# A nanobody against dihydroneopterin aldolase

The nanobody covered a glutamate-rich helix of dihydroneopterin aldolase, the loop following it and part of a neighbouring strand.

Target sequence: MTLAELSDALSMLVSQTYGQSSIVFLENASREVEIGIHDYEMGSTQPVRFDVYVAHEGDPSSPISDIDDVLNYEYLQESIEKVIHGERFGLLEQLASELLDCILEPDSAIAATVKISKTSIPGVEGSLGCCVTRFK

Starting nanobody: QVQLQESGGGLVQPGGSLRLSCAASGSTSNFSFMGWYRQTPGNQRELVATISKLGLTNYADSLKGRFTISRENAENTVYLQMNSLKPEDTAIYYCKYSELLDSGSYYDYWGQGTQVTVSS

Co-folded model of the target and the binder:
Amino acid sequence: MTLAELSDALSMLVSQTYGQSSIVFLENASREVEIGIHDYEMGSTQPVRFDVYVAHEGDPSSPISDIDDVLNYEYLQESIEKVIHGERFGLLEQLASELLDCILEPDSAIAATVKISKTSIPGVEGSLGCCVTRFK
Amino acid sequence: QVQLQESGGGLVQPGGSLRLSCAASGSTSNFSFMGWYRQTPGNQRELVATISKLGLTNYADSLKGRFTISRENAENTVYLQMNSLKPEDTAIYYCKYSELLDSGSYYDYWGQGTQVTVSS
Repeated sequence: MTLAELSDALSMLVSQTYGQSSIVFLENASREVEIGIHDYEMGSTQPVRFDVYVAHEGDPSSPISDIDDVLNYEYLQESIEKVIHGERFGLLEQLASELLDCILEPDSAIAATVKISKTSIPGVEGSLGCCVTRFK
Repeated sequence: QVQLQESGGGLVQPGGSLRLSCAASGSTSNFSFMGWYRQTPGNQRELVATISKLGLTNYADSLKGRFTISRENAENTVYLQMNSLKPEDTAIYYCKYSELLDSGSYYDYWGQGTQVTVSS
């Protein structure tokens, strides 16, 4: 529903500028992450949901045996793990910025959207997060 | 269960080099981070470097390119090349294997540690 709409929106925006592009994505990746500035967040982890979309100049006619850094779904998952295993961030926007740096590193990457949400906030039944789009 | 075997530590003069290695065996994961941490007496373990199966790396900011982590996936082995060693690099170096569980939590396996001593 809403996450599919984000992928479609990124694809449409990139296609208007670059003509042809493809979206590789990883949705609903939940991880235990150390993050936040509140006292109850210090010294412990909390569940954080990642939804990540990257647009690239991939050639869909490429042989199935070819490996493209951006087309490799494992790259998106490893990018999340890299950022989590690095320094601790106070704000979700800082985490998003580091994740975008990693995802956009391959030459074929054009743009990316990351949505990062805290899903278990005391006193909150929903989730709170940020959604950031960056062009390379 | 994952078992870690570290090697390569020892005594070296300032300016020298050492190469640490750590082999992971047992029930290893397709998605895993391996890396090195170090500890001096009275201090917490600090990050040195990590590396994923695809070669994505983290380094402690203070190391400024003196250390290089690499990974041999066929053997599930990581290496830490330490160059231009200084007395402040003296520490116990621990290998870590971090695996993602189905719950979204991480389980960390630690090696026994290897002593690196930099002195004349």

At the start, the binder's CDR2 lay along target residues E74 to G86, CDR1 met the same helix, and CDR3 reached across to target R31 and E32. Numbering is sequential along each chain and follows no antibody scheme. All structures and outcomes came from computational prediction and scoring of the interface, and none was confirmed by experiment.

## CDR2 on the helix and CDR3 at the strand

S52M/L54F, in CDR2, was predicted to be very harmful. Binder S52 had hydrogen-bonded to target E78, while L54 rested against E74 and E78 and bonded to the latter through its backbone. The mutant could not be placed reliably. Losing the hydroxyl, adding bulk or both may have disturbed the fit around E78.

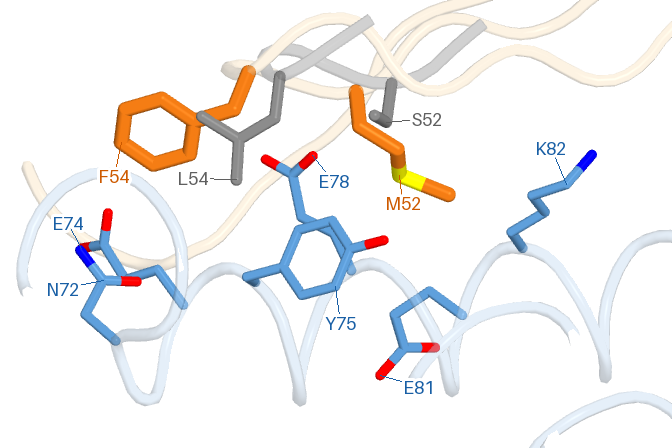
S52M/L54F near target E74, Y75, E78, E81 and K82, with old side chains in gray, new ones in orange and target residues in blue. Only one of the repeated predictions is pictured each time, with dashes for its possible hydrogen bonds; the text goes by what most predictions agree on, which may be fewer bonds.

G104K, in CDR3, sent computed binding sharply down. The glycine had made a backbone-to-backbone hydrogen bond with target E32, and no dependable complex emerged with lysine. Glycine can adopt backbone shapes that strain other residues, which may have mattered more than a positive charge near a glutamate.

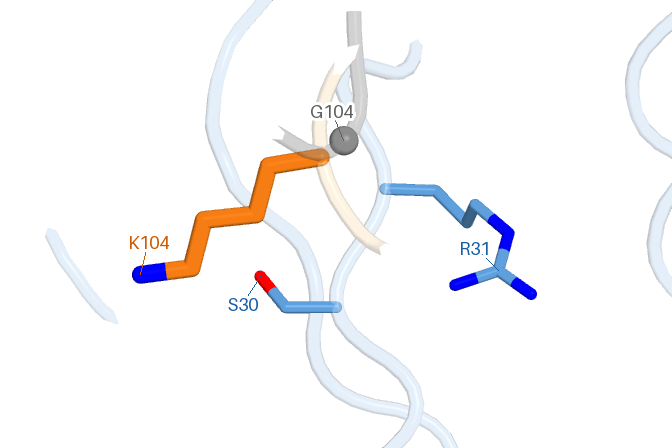
G104K laid onto the earlier design's pose, beside target S30 and R31.

S52N/G55R was far inferior by the score to the current lead, still the starting design. Binder S52 had bonded to target E78, which G55 only grazed. The new contacts were uncertain, but asparagine may have put its donor group in the wrong place, or arginine may have strained the CDR2 turn.

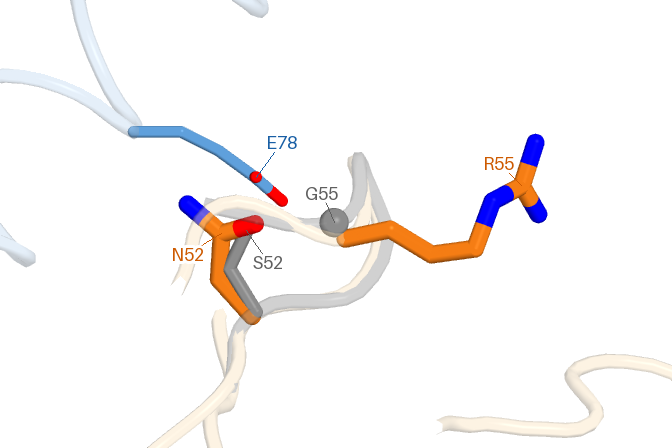
S52N/G55R superimposed on the earlier design's pose, with target E78.

N58L/G104T was expected to reduce affinity greatly. Binder N58, at the end of CDR2, had hydrogen-bonded to the backbone and side chain of target K82 and lain against G86. Leucine's side chain cannot make such bonds, and threonine displaced the glycine facing target E32. Either could explain why the mutant found no clear placement.

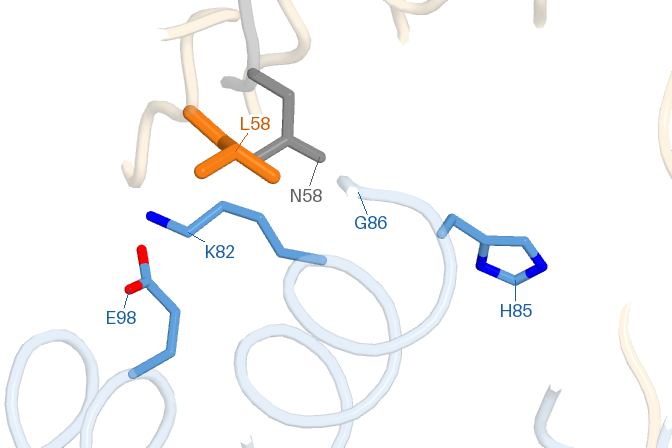
N58L among target K82, H85 and G86.

With N58D/L100I, computed binding fell steeply, and the modelled complex was unreliable. Aspartate might suit target K82 by charge, but it lacks the amide that donates to a backbone carbonyl. In CDR3, binder L100 had leaned on target R31, a fit that isoleucine's earlier branch may have altered.

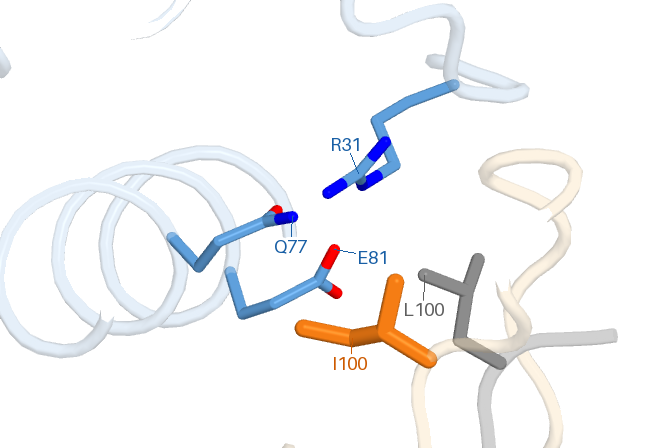
L100I with target R31, Q77 and E81.

## Hydrophobic side chains along the helix

L54Y was predicted to be strongly harmful. Leucine had fitted against target E74 and E78, whereas tyrosine gave no trustworthy arrangement. Because this replacement came alone, it suggested that a rigid aromatic ring suited the site poorly, consistent with the earlier mutant carrying L54F.

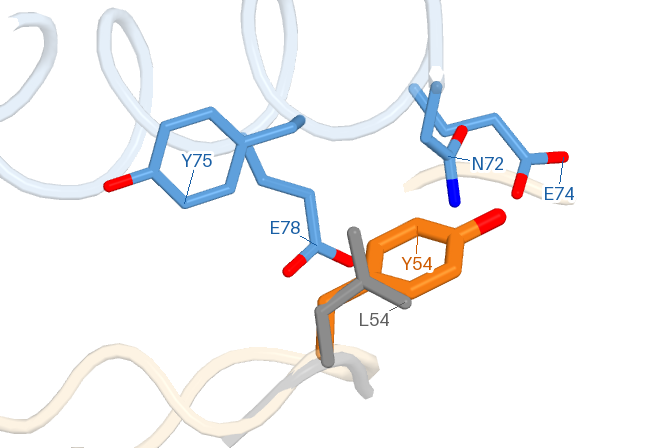
L54Y overlaid on the earlier design's pose, near target E74, Y75 and E78.

L54P/L56Y was much inferior by the score. Binder L56 had nestled among target Y75, E78 and K82, and the mutant's position was unresolved. Proline has no backbone NH and could have cost position 54 its bond to E78, while tyrosine may have been too large at 56.

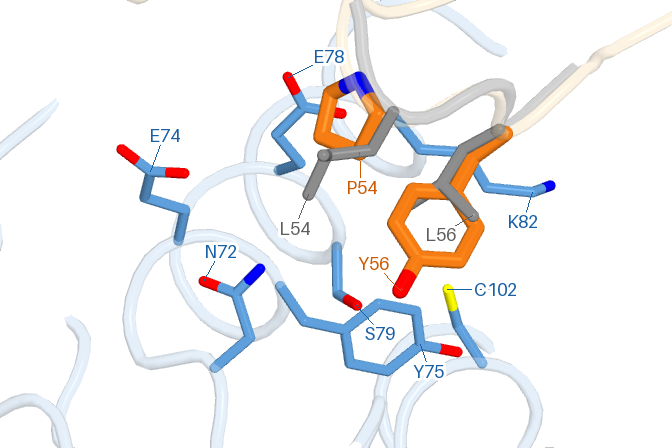
L54P/L56Y laid onto the earlier design's pose, with target E74, Y75, E78, S79 and K82.

F33Q, in CDR1, was expected to reduce affinity severely. The phenylalanine ring had covered target E81, K82 and H85, and no convincing complex formed without it. A flexible, polar glutamine probably could not supply the same broad nonpolar surface.

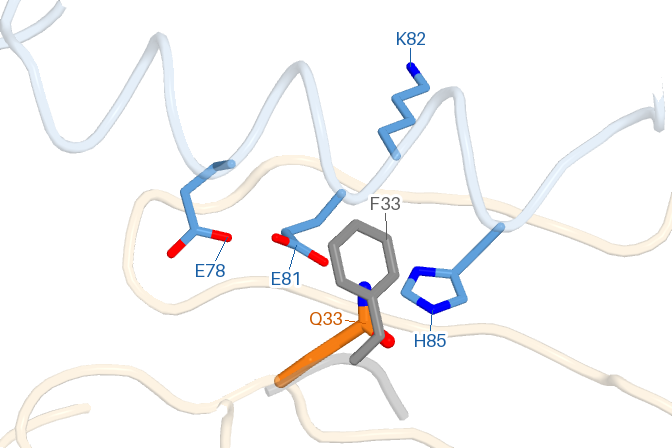
F33Q facing target E78, E81, K82 and H85.

F31L/L54M was predicted to be helpful and became the current lead. In CDR1, L31 touched target Q77 as phenylalanine had. Binder M54 kept leucine's contacts and also reached target L71 and Y75, perhaps because an unbranched chain could follow the surface. Elsewhere, binder D61 gained a backbone hydrogen bond to target E87, and binder T57 lost its own to K82. Neither replacement was tried alone, so the credit could not be assigned.

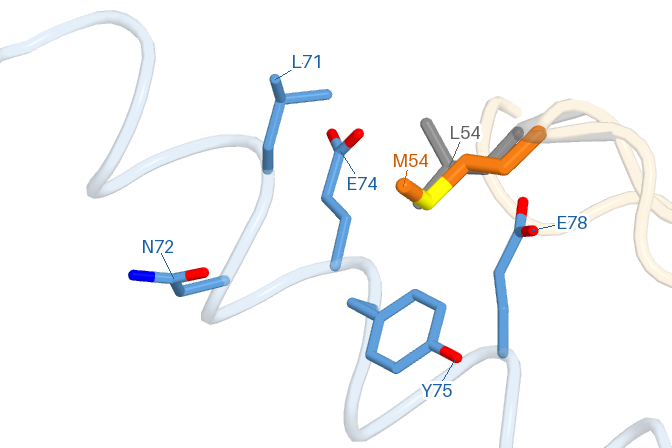
L54M beside target L71, E74, Y75 and E78.

## The helix end around target H85

L31Y/Y106Q drove computed binding far below that of the new lead. Binder L31 had touched target Q77, and Y106 in CDR3 had hydrogen-bonded to E81 while lying against E81, I84 and H85. No reliable geometry remained. Glutamine may have been a poor substitute for the ring, though tyrosine at 31 could also have contributed.

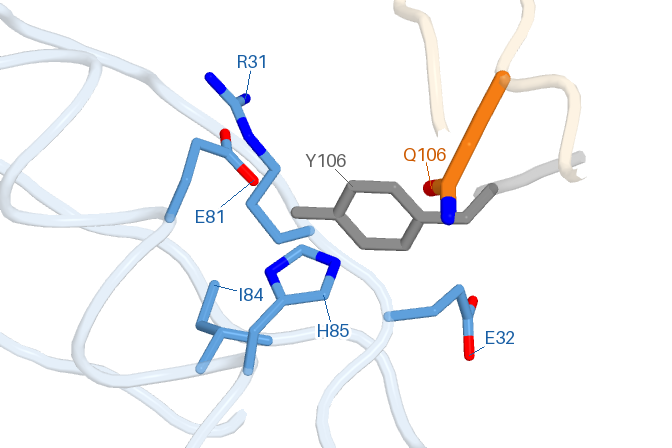
Y106Q superimposed on the earlier design's pose, among target R31, E81, I84 and H85.

N58D/Y106V was predicted to be highly harmful. In the current lead, N58 bonded to the backbone of target K82 and H85. Exposed carbonyls at a helix end generally favor a donor over a negative charge, and valine lacks both the reach and the hydroxyl of tyrosine. Either change might have left the complex so poorly defined.

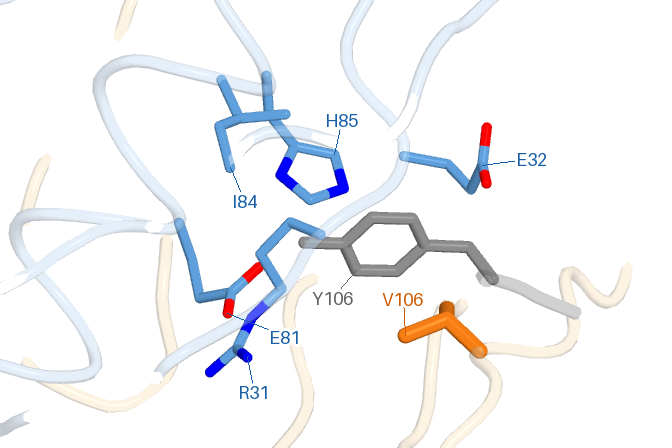
Y106V overlaid on the earlier design's pose, near target R31, E81, I84 and H85.

N58F was far inferior by the score and gave no credible binding position. Phenylalanine could not reproduce the bonds to the target backbone and may have crowded G86. This single replacement supported a need for a compact donor at 58, in keeping with the leucine and aspartate mutants.

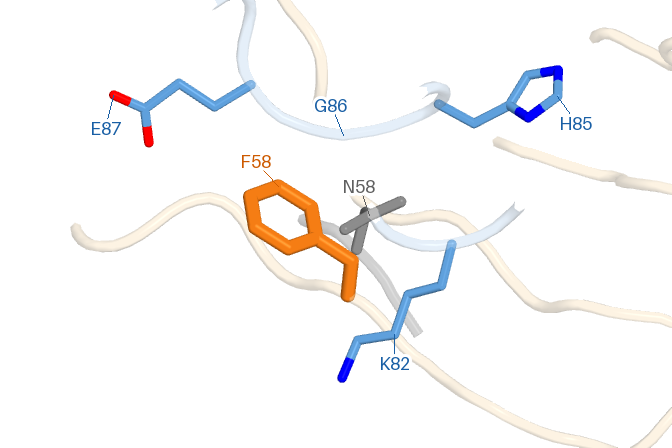
N58F next to target K82, H85, G86 and E87.

## The helix middle around target E78 and E81

S52I was expected to reduce affinity substantially. Serine had both touched and hydrogen-bonded to target E78, while the isoleucine mutant could not be positioned with any certainty. A larger nonpolar group there would probably have deprived the carboxylate of a partner.

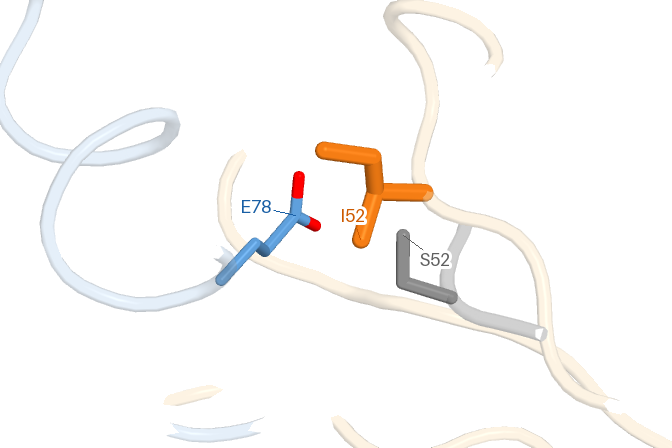
S52I beside target E78.

For S52Y/G55S, computed binding went down heavily, and the new contacts could not be established. Tyrosine retained a hydroxyl, but presumably held it too far out to replace serine's bond to target E78. Losing the turn glycine may have added strain.

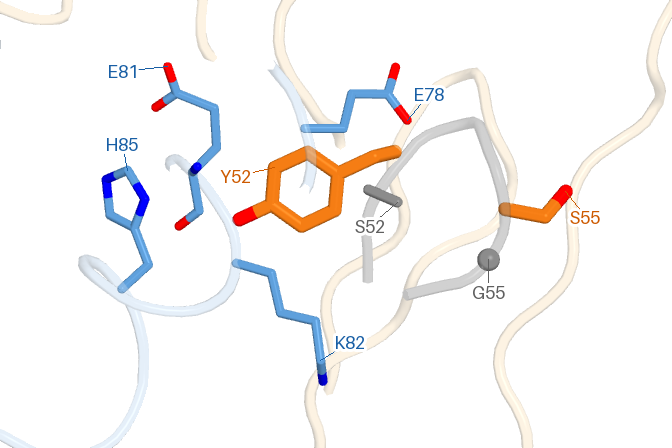
S52Y/G55S with target E78, E81, K82 and H85.

S52T was superior by the score and was carried forward. Threonine preserved the bond to target E78 and extended its packing to E81 and K82, suggesting room for an extra methyl group provided the hydroxyl stayed. Binder S32 gained a hydrogen bond to target E81, framework L47 met E87, and Y106 met R31. In exchange, binder L31 left target Q77, and F33 drew away from E81 and K82.

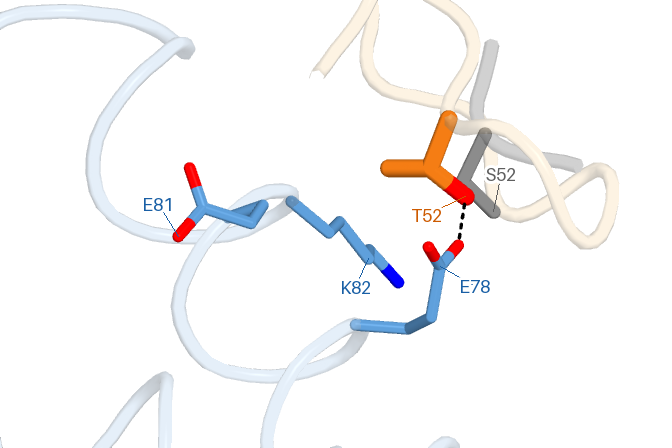
S52T among target E78, E81 and K82.

T52Y/Y106F was predicted to be very harmful relative to that lead. Binder T52 had bonded to target E78, and Y106 by then bonded to both E81 and H85. The mutant had no dependable placement. Crowding at 52, loss of the hydroxyl at 106 or both could have been responsible.

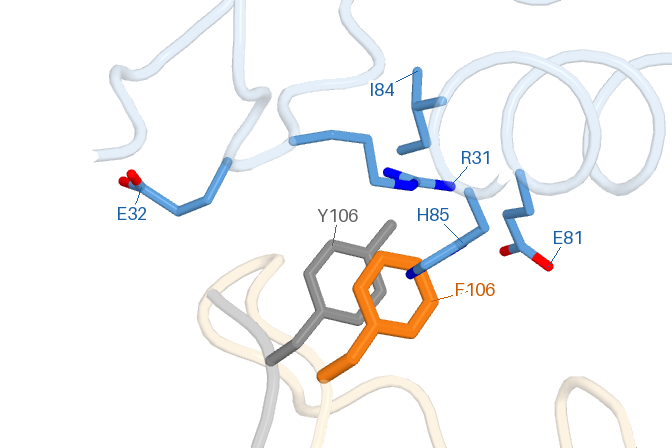
Y106F near target R31, E81, I84 and H85.

## The whole interface

The best design carried F31L/S52T/L54M. It was far superior to the start by the score, and its interface was predicted with confidence.

Final nanobody: QVQLQESGGGLVQPGGSLRLSCAASGSTSNLSFMGWYRQTPGNQRELVATITKMGLTNYADSLKGRFTISRENAENTVYLQMNSLKPEDTAIYYCKYSELLDSGSYYDYWGQGTQVTVSS

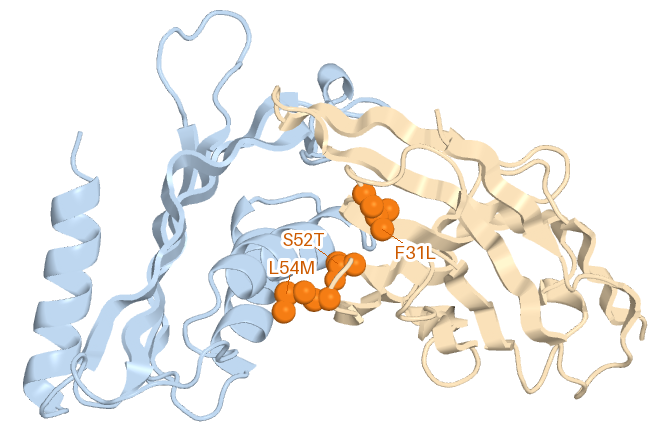
The final complex, with the target in pale blue, the binder in pale orange and the side chains changed from the start as orange spheres.

The predictions favored a CDR2 built around target E78, with a small hydroxyl residue at binder position 52, threonine ahead of serine, and backbone hydrogen bonds from 53 and 54. Aliphatic side chains at 54 and 56 covered the helix, although methionine at 54 was favored only as a pair with leucine at 31. Toward the helix end, the preferred binder kept phenylalanine at 33 against target H85 and asparagine at 58 against the K82 backbone. At the strand, it kept glycine at 104 opposite target E32.

Binder Y106 linked target R31, E81 and H85, but like G55, L56 and L100 it was never replaced alone, so the case for keeping it was less direct. The clearest changes to avoid were a larger nonpolar residue at 52, an aromatic ring at 54 or 58, a polar chain in place of the ring at 33, and a long charged side chain at 104.